Student: The target is a DUF2703 domain-containing protein from Nitrospiraceae: MIIEVFYFDGCPSYPKAVEQVQKVLKEERLDLSIDSVPVETHEEALAHRFLRSPTIRVNGLDIEVQARAREDFGLKCRLYQTGGILVGLPDANLIKESLRESLKE

The starting binder is an antibody Fv: VH: QVQLQESGPGLVAPSQSLSITCTVSGFSLTKSDVNWVRQPPGKGLEWLGMIFVQGFAAYNSALKSRLSISKDNSKSQVFLKMNSLHTDDTARYYCAREDLNEFDYWGQGTTVTVSS VL: DIVLTQSPASLSASVGETVTITCRASGNIRGLLAWYQQKQGKSPQLLVYYATKLADGVPSRFSGSGSGTQYSLKINSLQPDDFGSYYCQHDGDFSWTFGGGTKLEIK

Predicted complex (target, then binder):
Amino acid sequence: MIIEVFYFDGCPSYPKAVEQVQKVLKEERLDLSIDSVPVETHEEALAHRFLRSPTIRVNGLDIEVQARAREDFGLKCRLYQTGGILVGLPDANLIKESLRESLKE
Amino acid sequence: QVQLQESGPGLVAPSQSLSITCTVSGFSLTKSDVNWVRQPPGKGLEWLGMIFVQGFAAYNSALKSRLSISKDNSKSQVFLKMNSLHTDDTARYYCAREDLNEFDYWGQGTTVTVSS
Amino acid sequence: DIVLTQSPASLSASVGETVTITCRASGNIRGLLAWYQQKQGKSPQLLVYYATKLADGVPSRFSGSGSGTQYSLKINSLQPDDFGSYYCQHDGDFSWTFGGGTKLEIK
């Protein structure tokens, strides 16, 4: 299982996203490493299909199922919806459900 | 080919509301954000707000109390509404597609005049 | 919010000259700055993105530079078709801001 966190340099949500993934991994008792992938240019954003920062993938799939068909790529912050509120950080349950889904394979 | 086209009322009385429709083609509103920009006669560009692919909107803080932006993905249309018009709202109104942090395609704009 | 201060507000130059337009940001914008050209009566068109990258079809006599809070657009060997207004722009995540513009008039 591969966990990737894509970010642009200076994104304030990136360190918090890594901490959130680490917290969920500990709770789920998974000993996995996180691959942090910097995205520095528009060309890299296209190549990685970077849906803004942070983007989190488990085995290459975005943790947000509805986002997998999106193409709003860019070097800026990403909106996540948590409890009806828009924030720059994914909910821990979104990460947890993606990890559990991948383990069922 | 990507195209955007604004359609608005032309002339509107003060204190009334403005409604402008941006019709897009050559791309999907489920894949790109759309922005609204206006330009008063002889003046610079002013960002008004945007609609995200997810359907949420963001607004210029100075104008947000009077603005509403929405869209209909199935009709390929983005809507701008502005309430409580005054003569300073006279401008050319544009919609533009956002790609990789930039406005790469713009409509030709529609002129709105606020006058008695 | 980031404020962009563009200078000069207007500029006159002769064909063949080199001109430089500046854009100062109120805070570090990490190169997230674009330049647009607007000819009279037309929609703006993207010239430069990410501070230094030329948009498709833009002549190489245009160049963008800068970092942090200081940015410039340079036009070498000015042509009659370069006549118009120029705007810098910053992406502030969930908002956008434009500089005040520079009107370039050819003598």
């Amino acid at each position: 299982m591969i966990i990737e966190v894509f970010y642009f340099d200076g994104c304030p949500s990136y360190p918090k996203a890594v901490e959130q993934v680490q917290k969920v991994l500990k709770e789920e008792r998974l000993d996995l490493s996180i691959d942090s992938v910097p995205v520095e240019t528009h060309e890299e954003a296209l190549a990685h299909r970077f849906l803004r920062s942070p983007t989190i993938r488990v085995n290459g799939l975005d943790i947000e199922v509805q986002a997998r068909a999106r193409e709003d790529f860019g070097l800026k912050c990403r909106l996540y919806q948590t409890g009806g509120i828009l924030v720059g950080l994914p909910d821990a349950n979104l990460i947890k459900e993606s990890l559990r889904e991948s383990l069922k394979e | 080919q990507v195209q955007l086209q604004e359609s608005g009322p032309g002339l509107v009385a003060p204190s009334q509301s403005l409604s402008i429709t941006c019709t897009v083609s050559g791309f999907s509103l489920t894949k790109s954000d759309v922005n609204w920009v206006r330009q008063p006669p002889g003046k610079g560009l002013e960002w008004l707000g945007m609609i995200f692919v997810q359907g949420f909107a963001a607004y210029n803080s100075a104008l947000k109390s009077r603005l509403s932006i929405s869209k209909d993905n199935s009709k390929s249309q983005v809507f701008l509404k502005m309430n409580s018009l005054h003569t300073d709202d006279t401008a050319r109104y544009y919609c533009a597609r956002e790609d990789l942090n930039e406005f790469d395609y713009w409509g030709q704009g529609t002129t709105v005049t606020v006058s008695s | 919010d980031i404020v962009l201060t563009q200078s000069p507000a207007s500029l006159s130059a002769s064909v063949g000259e080199t001109v430089t337009i500046t854009c100062r940001a109120s805070g570090n914008i990490r190169g997230l700055l674009a330049w647009y050209q607007q000819k009279q009566g037309k929609s703006p068109q993207l010239l430069v993105y990410y501070a230094t990258k030329l948009a498709d079809g833009v002549p190489s006599r245009f160049s963008g530079s800068g970092s942090g809070t200081q940015y410039s657009l340079k036009i070498n060997s000015l042509q009659p078709d370069d006549f118009g207004s120029y705007y810098c722009q910053h992406d502030g995540d969930f908002s956008w801001t434009f500089g005040g513009g520079t009107k370039l008039e050819i003598k």

Where do they meet?

Tutor: Mostly along the target's Arg70 to Leu79 stretch, largely a loop, and at its His42, Leu46, Arg52 and Leu86. Numbering is sequential along each chain. All structures and outcomes here are computed, so experiments might disagree.

Student: Taking that design as the baseline, what is the verdict on heavy-chain Q54G?

Tutor: Predicted to be very detrimental. Gln54 rests against target Arg70, and glycine has no side chain to do so. No reliable bound arrangement emerges, so that explanation is an inference.

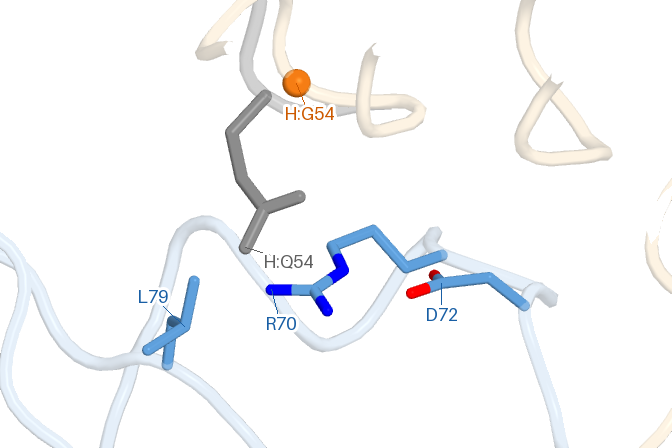
Heavy-chain Q54G near target Arg70, with the old side chain gray, the new residue orange and target residues blue. In every panel, a dashed line is a polar contact in that particular model; some don't hold up in repeat predictions, and the text doesn't count them.

Student: Can I order heavy-chain K31N and F56M with light-chain Y49F and D91W without worrying about losing binding?

Tutor: No, predicted binding drops. Heavy-chain Lys31 loses its salt bridge to target Glu71, and light-chain Asp91 its bridge to target Lys76. Met56 keeps target Leu86 but not Gln81, while Phe49 still meets target His42. The lost charge pairs are plausible causes, though neither is isolated.

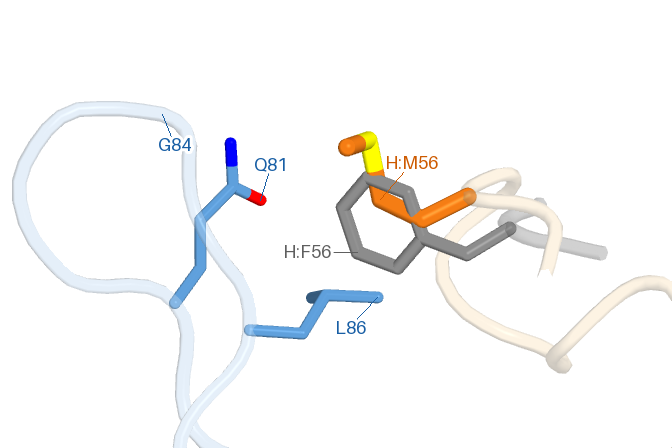
Heavy-chain F56M beside target Gln81 and Leu86.

Student: So if I introduce heavy-chain K31N, F56V and N101I with light-chain D91Q, does binding go down?

Tutor: Yes, it is expected to drop. The same salt bridges disappear, and Val56 reaches only target Leu86. Ile101 still touches target Leu75, but its hydrocarbon side chain cannot replace asparagine's hydrogen bond to that backbone.

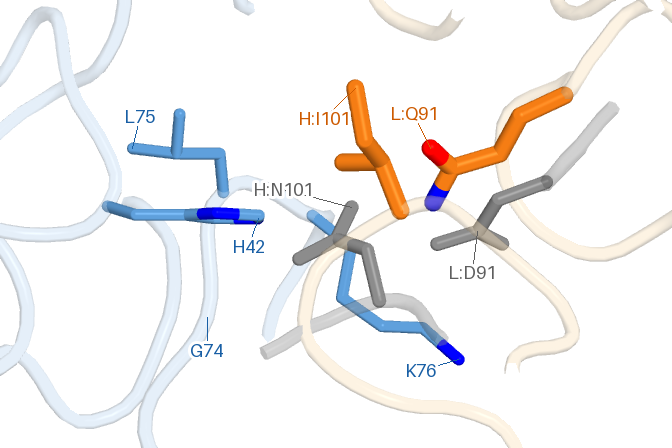
Heavy-chain N101I and light-chain D91Q near target Leu75 and Lys76.

Student: What does heavy-chain L100H do to the strength of the complex?

Tutor: It weakens it greatly in the prediction, leaving no dependable placement. Leu100 nestles among target His42, Leu46 and Phe73, a largely nonpolar patch that probably suits an aliphatic side chain better than a polar ring.

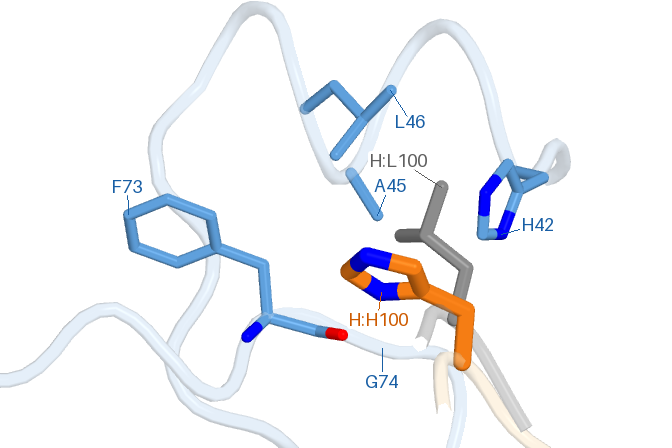
Heavy-chain L100H with target His42, Leu46 and Phe73.

Student: Does heavy-chain F52I bring about stronger binding than the baseline's?

Tutor: No, modelled binding weakens sharply, and the docking becomes uncertain. Phe52 lies against target Leu79. Isoleucine is also hydrophobic, so the ring's shape or reach seems to matter.

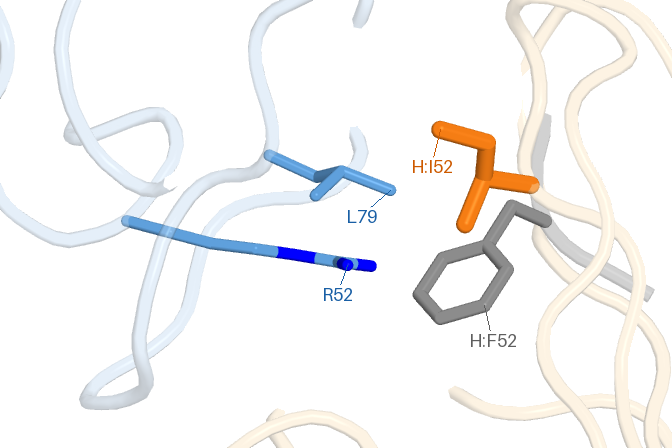
Heavy-chain F52I near target Arg52 and Leu79.

Student: True or false: heavy-chain M50S and V53H with light-chain D91W and W96E would cost some binding.

Tutor: True, a large loss is predicted, with no trustworthy complex. In the baseline, Val53 sits against target Arg70 and Asp72, and Asp91 pairs with target Lys76, which the binder's Met50 and Trp96 only graze. No single substitution can be blamed.

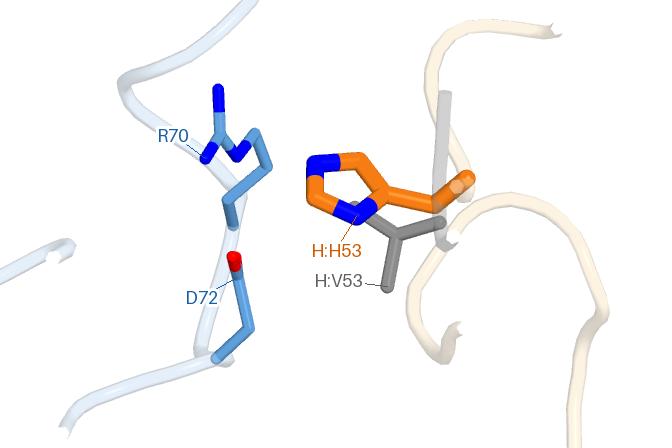
Heavy-chain V53H beside target Arg70 and Asp72.

Student: Verdict on heavy-chain V53N?

Tutor: Highly detrimental, as computed, and the binder finds no clear position. Asparagine is close to valine in size, which suggests that the contact with target Arg70 and Asp72 relies on compact nonpolar packing despite their charges.

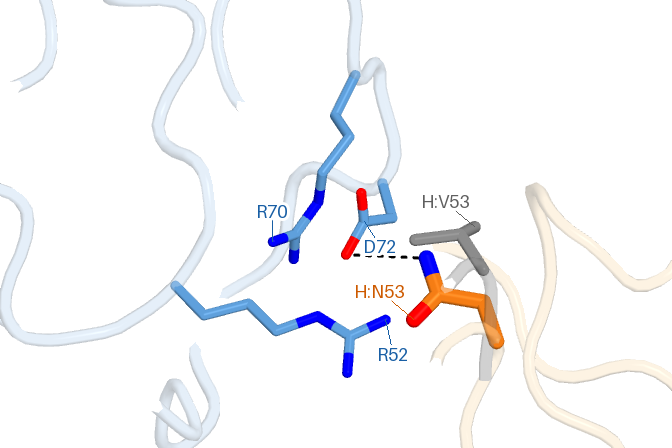
Heavy-chain V53N with target Arg52, Arg70 and Asp72.

Student: Can I order heavy-chain K31L without risking binding?

Tutor: No, expect a steep drop. Lys31 forms a salt bridge with target Glu71 and a backbone hydrogen bond with target Asp72. The variant's placement is uncertain, but leucine cannot supply the positive charge, which may be the problem.

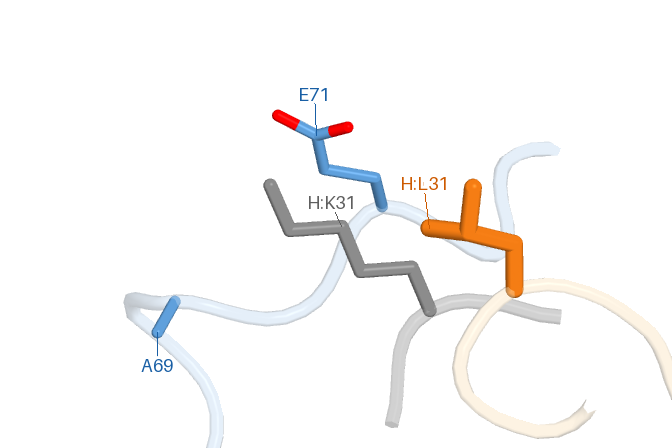
Heavy-chain K31L near target Ala69 and Glu71.

Student: If I introduce heavy-chain Q54Y and N101V with light-chain R30H and Y49L, does binding go down?

Tutor: Yes, predicted binding falls a long way. These substitutions alter the partners of target Arg70, Leu75 and His42, plus a glancing contact near target Asp9. Valine cannot keep Asn101's side-chain hydrogen bond, but without a credible structure the cause stays open.

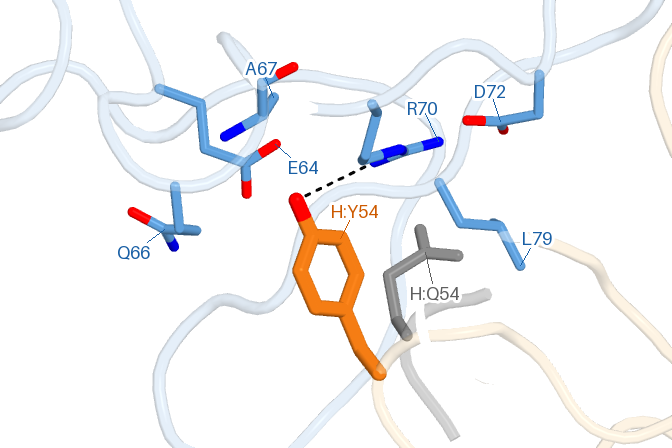
Heavy-chain Q54Y near target Arg70, Asp72 and Leu79.

Student: What do heavy-chain D33W, F56M, N101Q and E102H do to the complex?

Tutor: They are predicted to weaken it severely, leaving the new contacts unknown. Tryptophan cannot reproduce Asp33's salt bridge to target Arg52, and the longer glutamine might misplace the hydrogen bond to target Leu75. Packing at target His42 and Leu86 could also change.

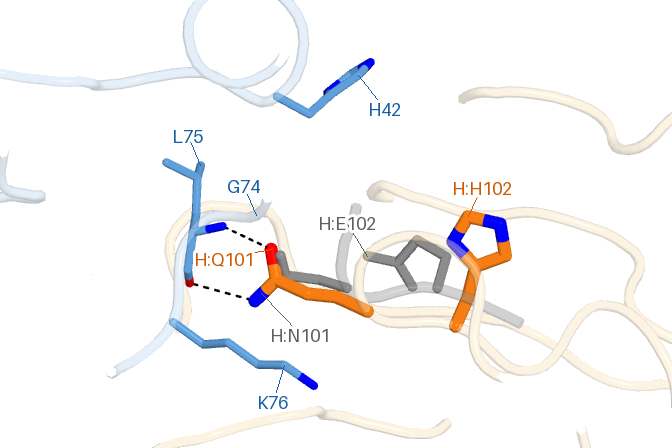
Heavy-chain N101Q and E102H with target His42 and Leu75.

Student: Does heavy-chain N101R bind more strongly than the baseline?

Tutor: No, computed binding is far weaker, with no settled arrangement. Asparagine's short amide reaches the backbone of target Leu75. Arginine may be too long, and would bring positive charge near target Lys76.

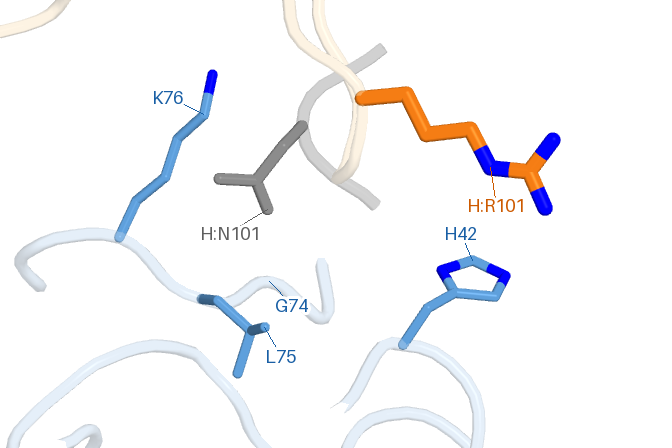
Heavy-chain N101R near target Leu75 and Lys76.

Student: True or false: heavy-chain Q54W, F56V and N101W with light-chain L32I would cost binding.

Tutor: True, the expected loss is large. Bulky tryptophans replace the amides facing target Arg70 and Leu75, so crowding is plausible. The complex is too uncertain to confirm this or separate the substitutions.

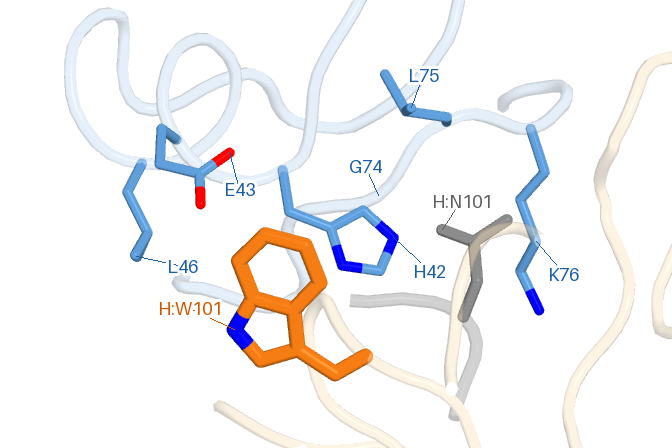
Heavy-chain N101W laid onto the baseline's pose, near target His42, Leu75 and Lys76.

Student: Verdict on light-chain W96D?

Tutor: Beneficial in the prediction, and it becomes the baseline. Trp96 only brushes target Lys76, Asp96 makes no consistent contact, and light-chain Phe94 loses touch with target Cys77. Those contacts don't explain the gain, though extra negative charge near that lysine might help.

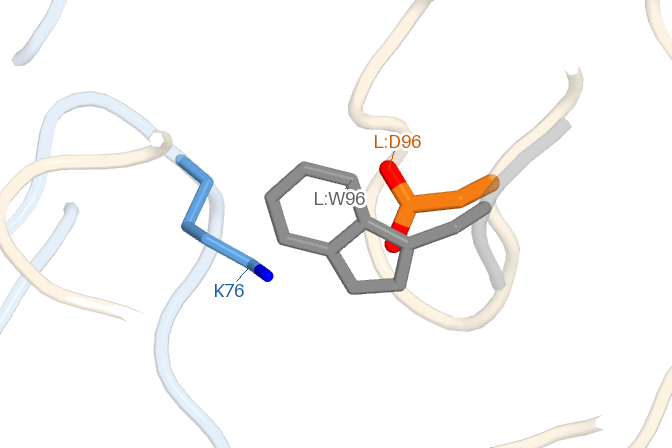
Light-chain W96D with target Lys76.

Student: Can I add heavy-chain Q54D without worrying about binding?

Tutor: No, binding is predicted to fall sharply, and the fit becomes unreliable. An acid might seem a natural partner for target Arg70, but glutamine's longer, neutral side chain apparently serves better.

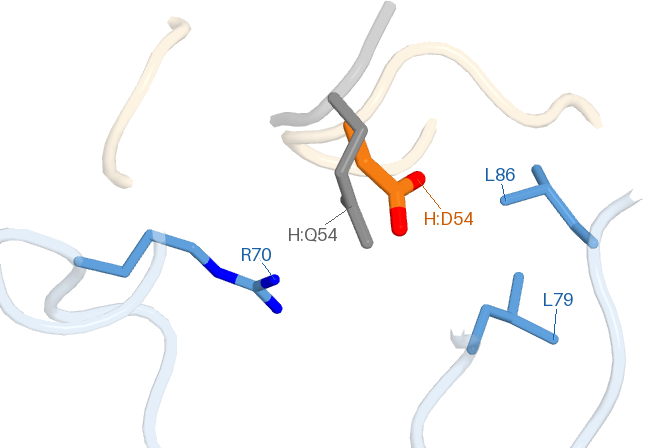
Heavy-chain Q54D near target Arg70, Leu79 and Leu86.

Student: So if I introduce light-chain R30W, does binding go down?

Tutor: No, modelled binding holds about steady, and the baseline keeps Arg30. Arginine touches target Gly10, whereas tryptophan also covers target Phe8 and Asp9. More contact here brings no evident benefit.

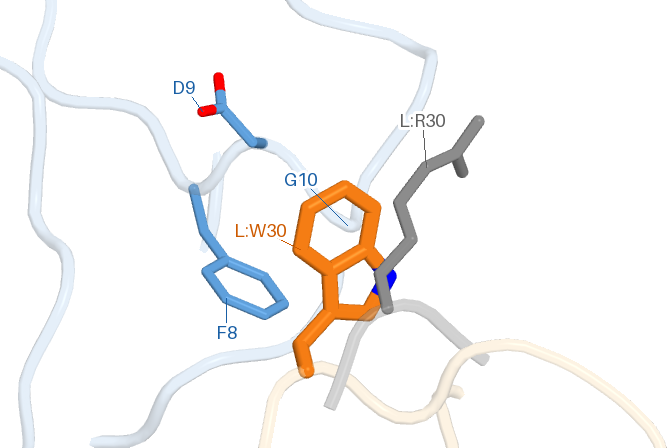
Light-chain R30W beside target Phe8, Asp9 and Gly10.

Student: What does heavy-chain N101K with light-chain L32I, D91L and F94L do to the complex?

Tutor: It greatly weakens the predicted binding. Lys101 gives up the contacts with target Gly74 and Leu75, hydrogen bond included. Leu91 touches target Lys76 without a salt bridge, and Leu94 lets go of target Leu79. Together these probably loosen the hold on the loop.

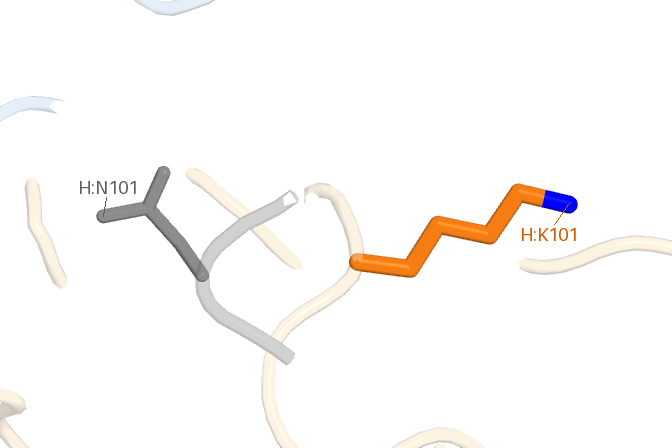
Heavy-chain N101K, with the old binder laid onto the new pose.

Student: Does light-chain F94N bring about stronger binding than the baseline's?

Tutor: Yes, stronger binding is predicted, and this variant becomes the baseline. Both phenylalanine and asparagine lie against target Leu79, so the contacts leave the gain unexplained.

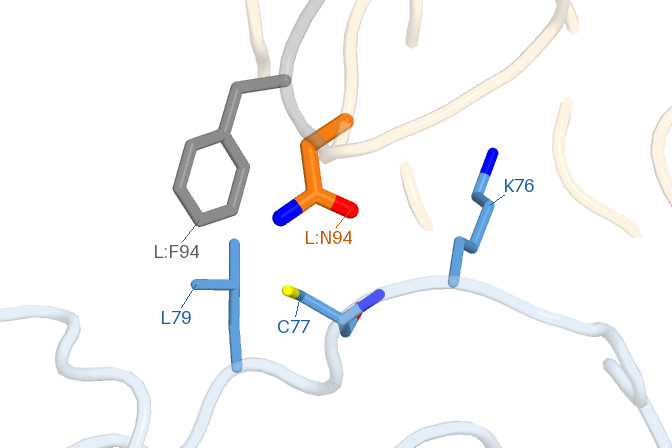
Light-chain F94N near target Cys77 and Leu79.

Student: True or false: heavy-chain F56V, D99H and L100V with light-chain L32I would cost binding.

Tutor: False; it gains predicted binding, and the substitutions are kept. His99 meets target Leu46, whereas Asp99 has no lasting contact. Val100 retains packing with target His42 and Leu46 but loses target Phe73 and the backbone hydrogen bond to His42. Val56 keeps target Leu86, and Ile32 keeps target Leu75.

Elsewhere, heavy-chain Glu98 gains a salt bridge to target Arg52, and light-chain Asp93 a hydrogen bond to the backbone of target Cys77. Credit belongs to the combination.

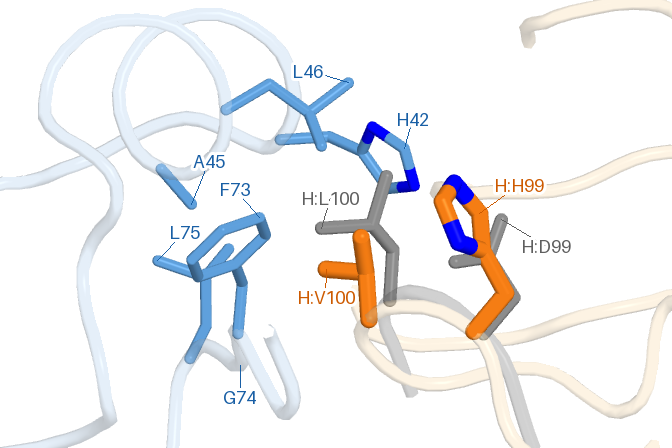
Heavy-chain L100V and D99H with target His42, Leu46 and Phe73.

Student: Which design is best overall?

Tutor: The one carrying heavy-chain F56V, D99H and L100V with light-chain L32I, F94N and W96D, predicted to bind far better than the start: VH: QVQLQESGPGLVAPSQSLSITCTVSGFSLTKSDVNWVRQPPGKGLEWLGMIFVQGVAAYNSALKSRLSISKDNSKSQVFLKMNSLHTDDTARYYCAREHVNEFDYWGQGTTVTVSS VL: DIVLTQSPASLSASVGETVTITCRASGNIRGILAWYQQKQGKSPQLLVYYATKLADGVPSRFSGSGSGTQYSLKINSLQPDDFGSYYCQHDGDNSDTFGGGTKLEIK

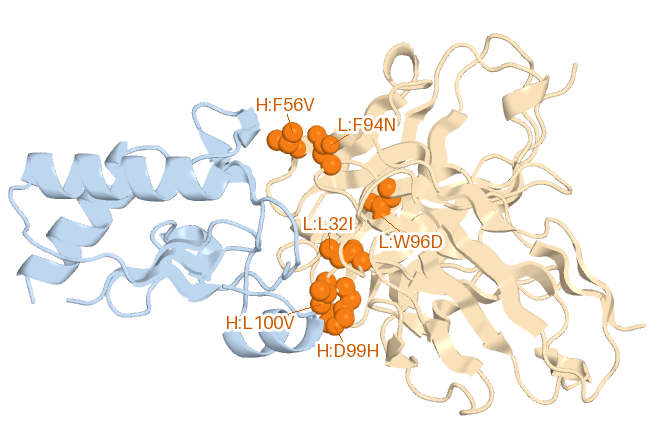
The final complex, with the target pale blue, the binder pale orange and side chains that differ from the start as orange spheres.

Student: What does this target want from a binder?

Tutor: The predictions favor complementary charges: heavy-chain Lys31 for target Glu71, heavy-chain Asp33 and Glu98 for target Arg52, and heavy-chain Glu98 and light-chain Asp91 for target Lys76. They favor neutral amides at heavy-chain 54 and 101, which in the final design hydrogen-bond to the target backbone at Leu79 and Leu75.

For packing, they prefer heavy-chain Phe52 against target Leu79, a compact valine at heavy-chain 53, and an aliphatic side chain at heavy-chain 100 against target His42 and Leu46. Light-chain 94 and 96 fare better with asparagine and aspartate than with their original aromatics.

They argue against removing the salt bridges, putting polar side chains at heavy-chain 53 or 100, and replacing heavy-chain Phe52, Gln54 or Asn101.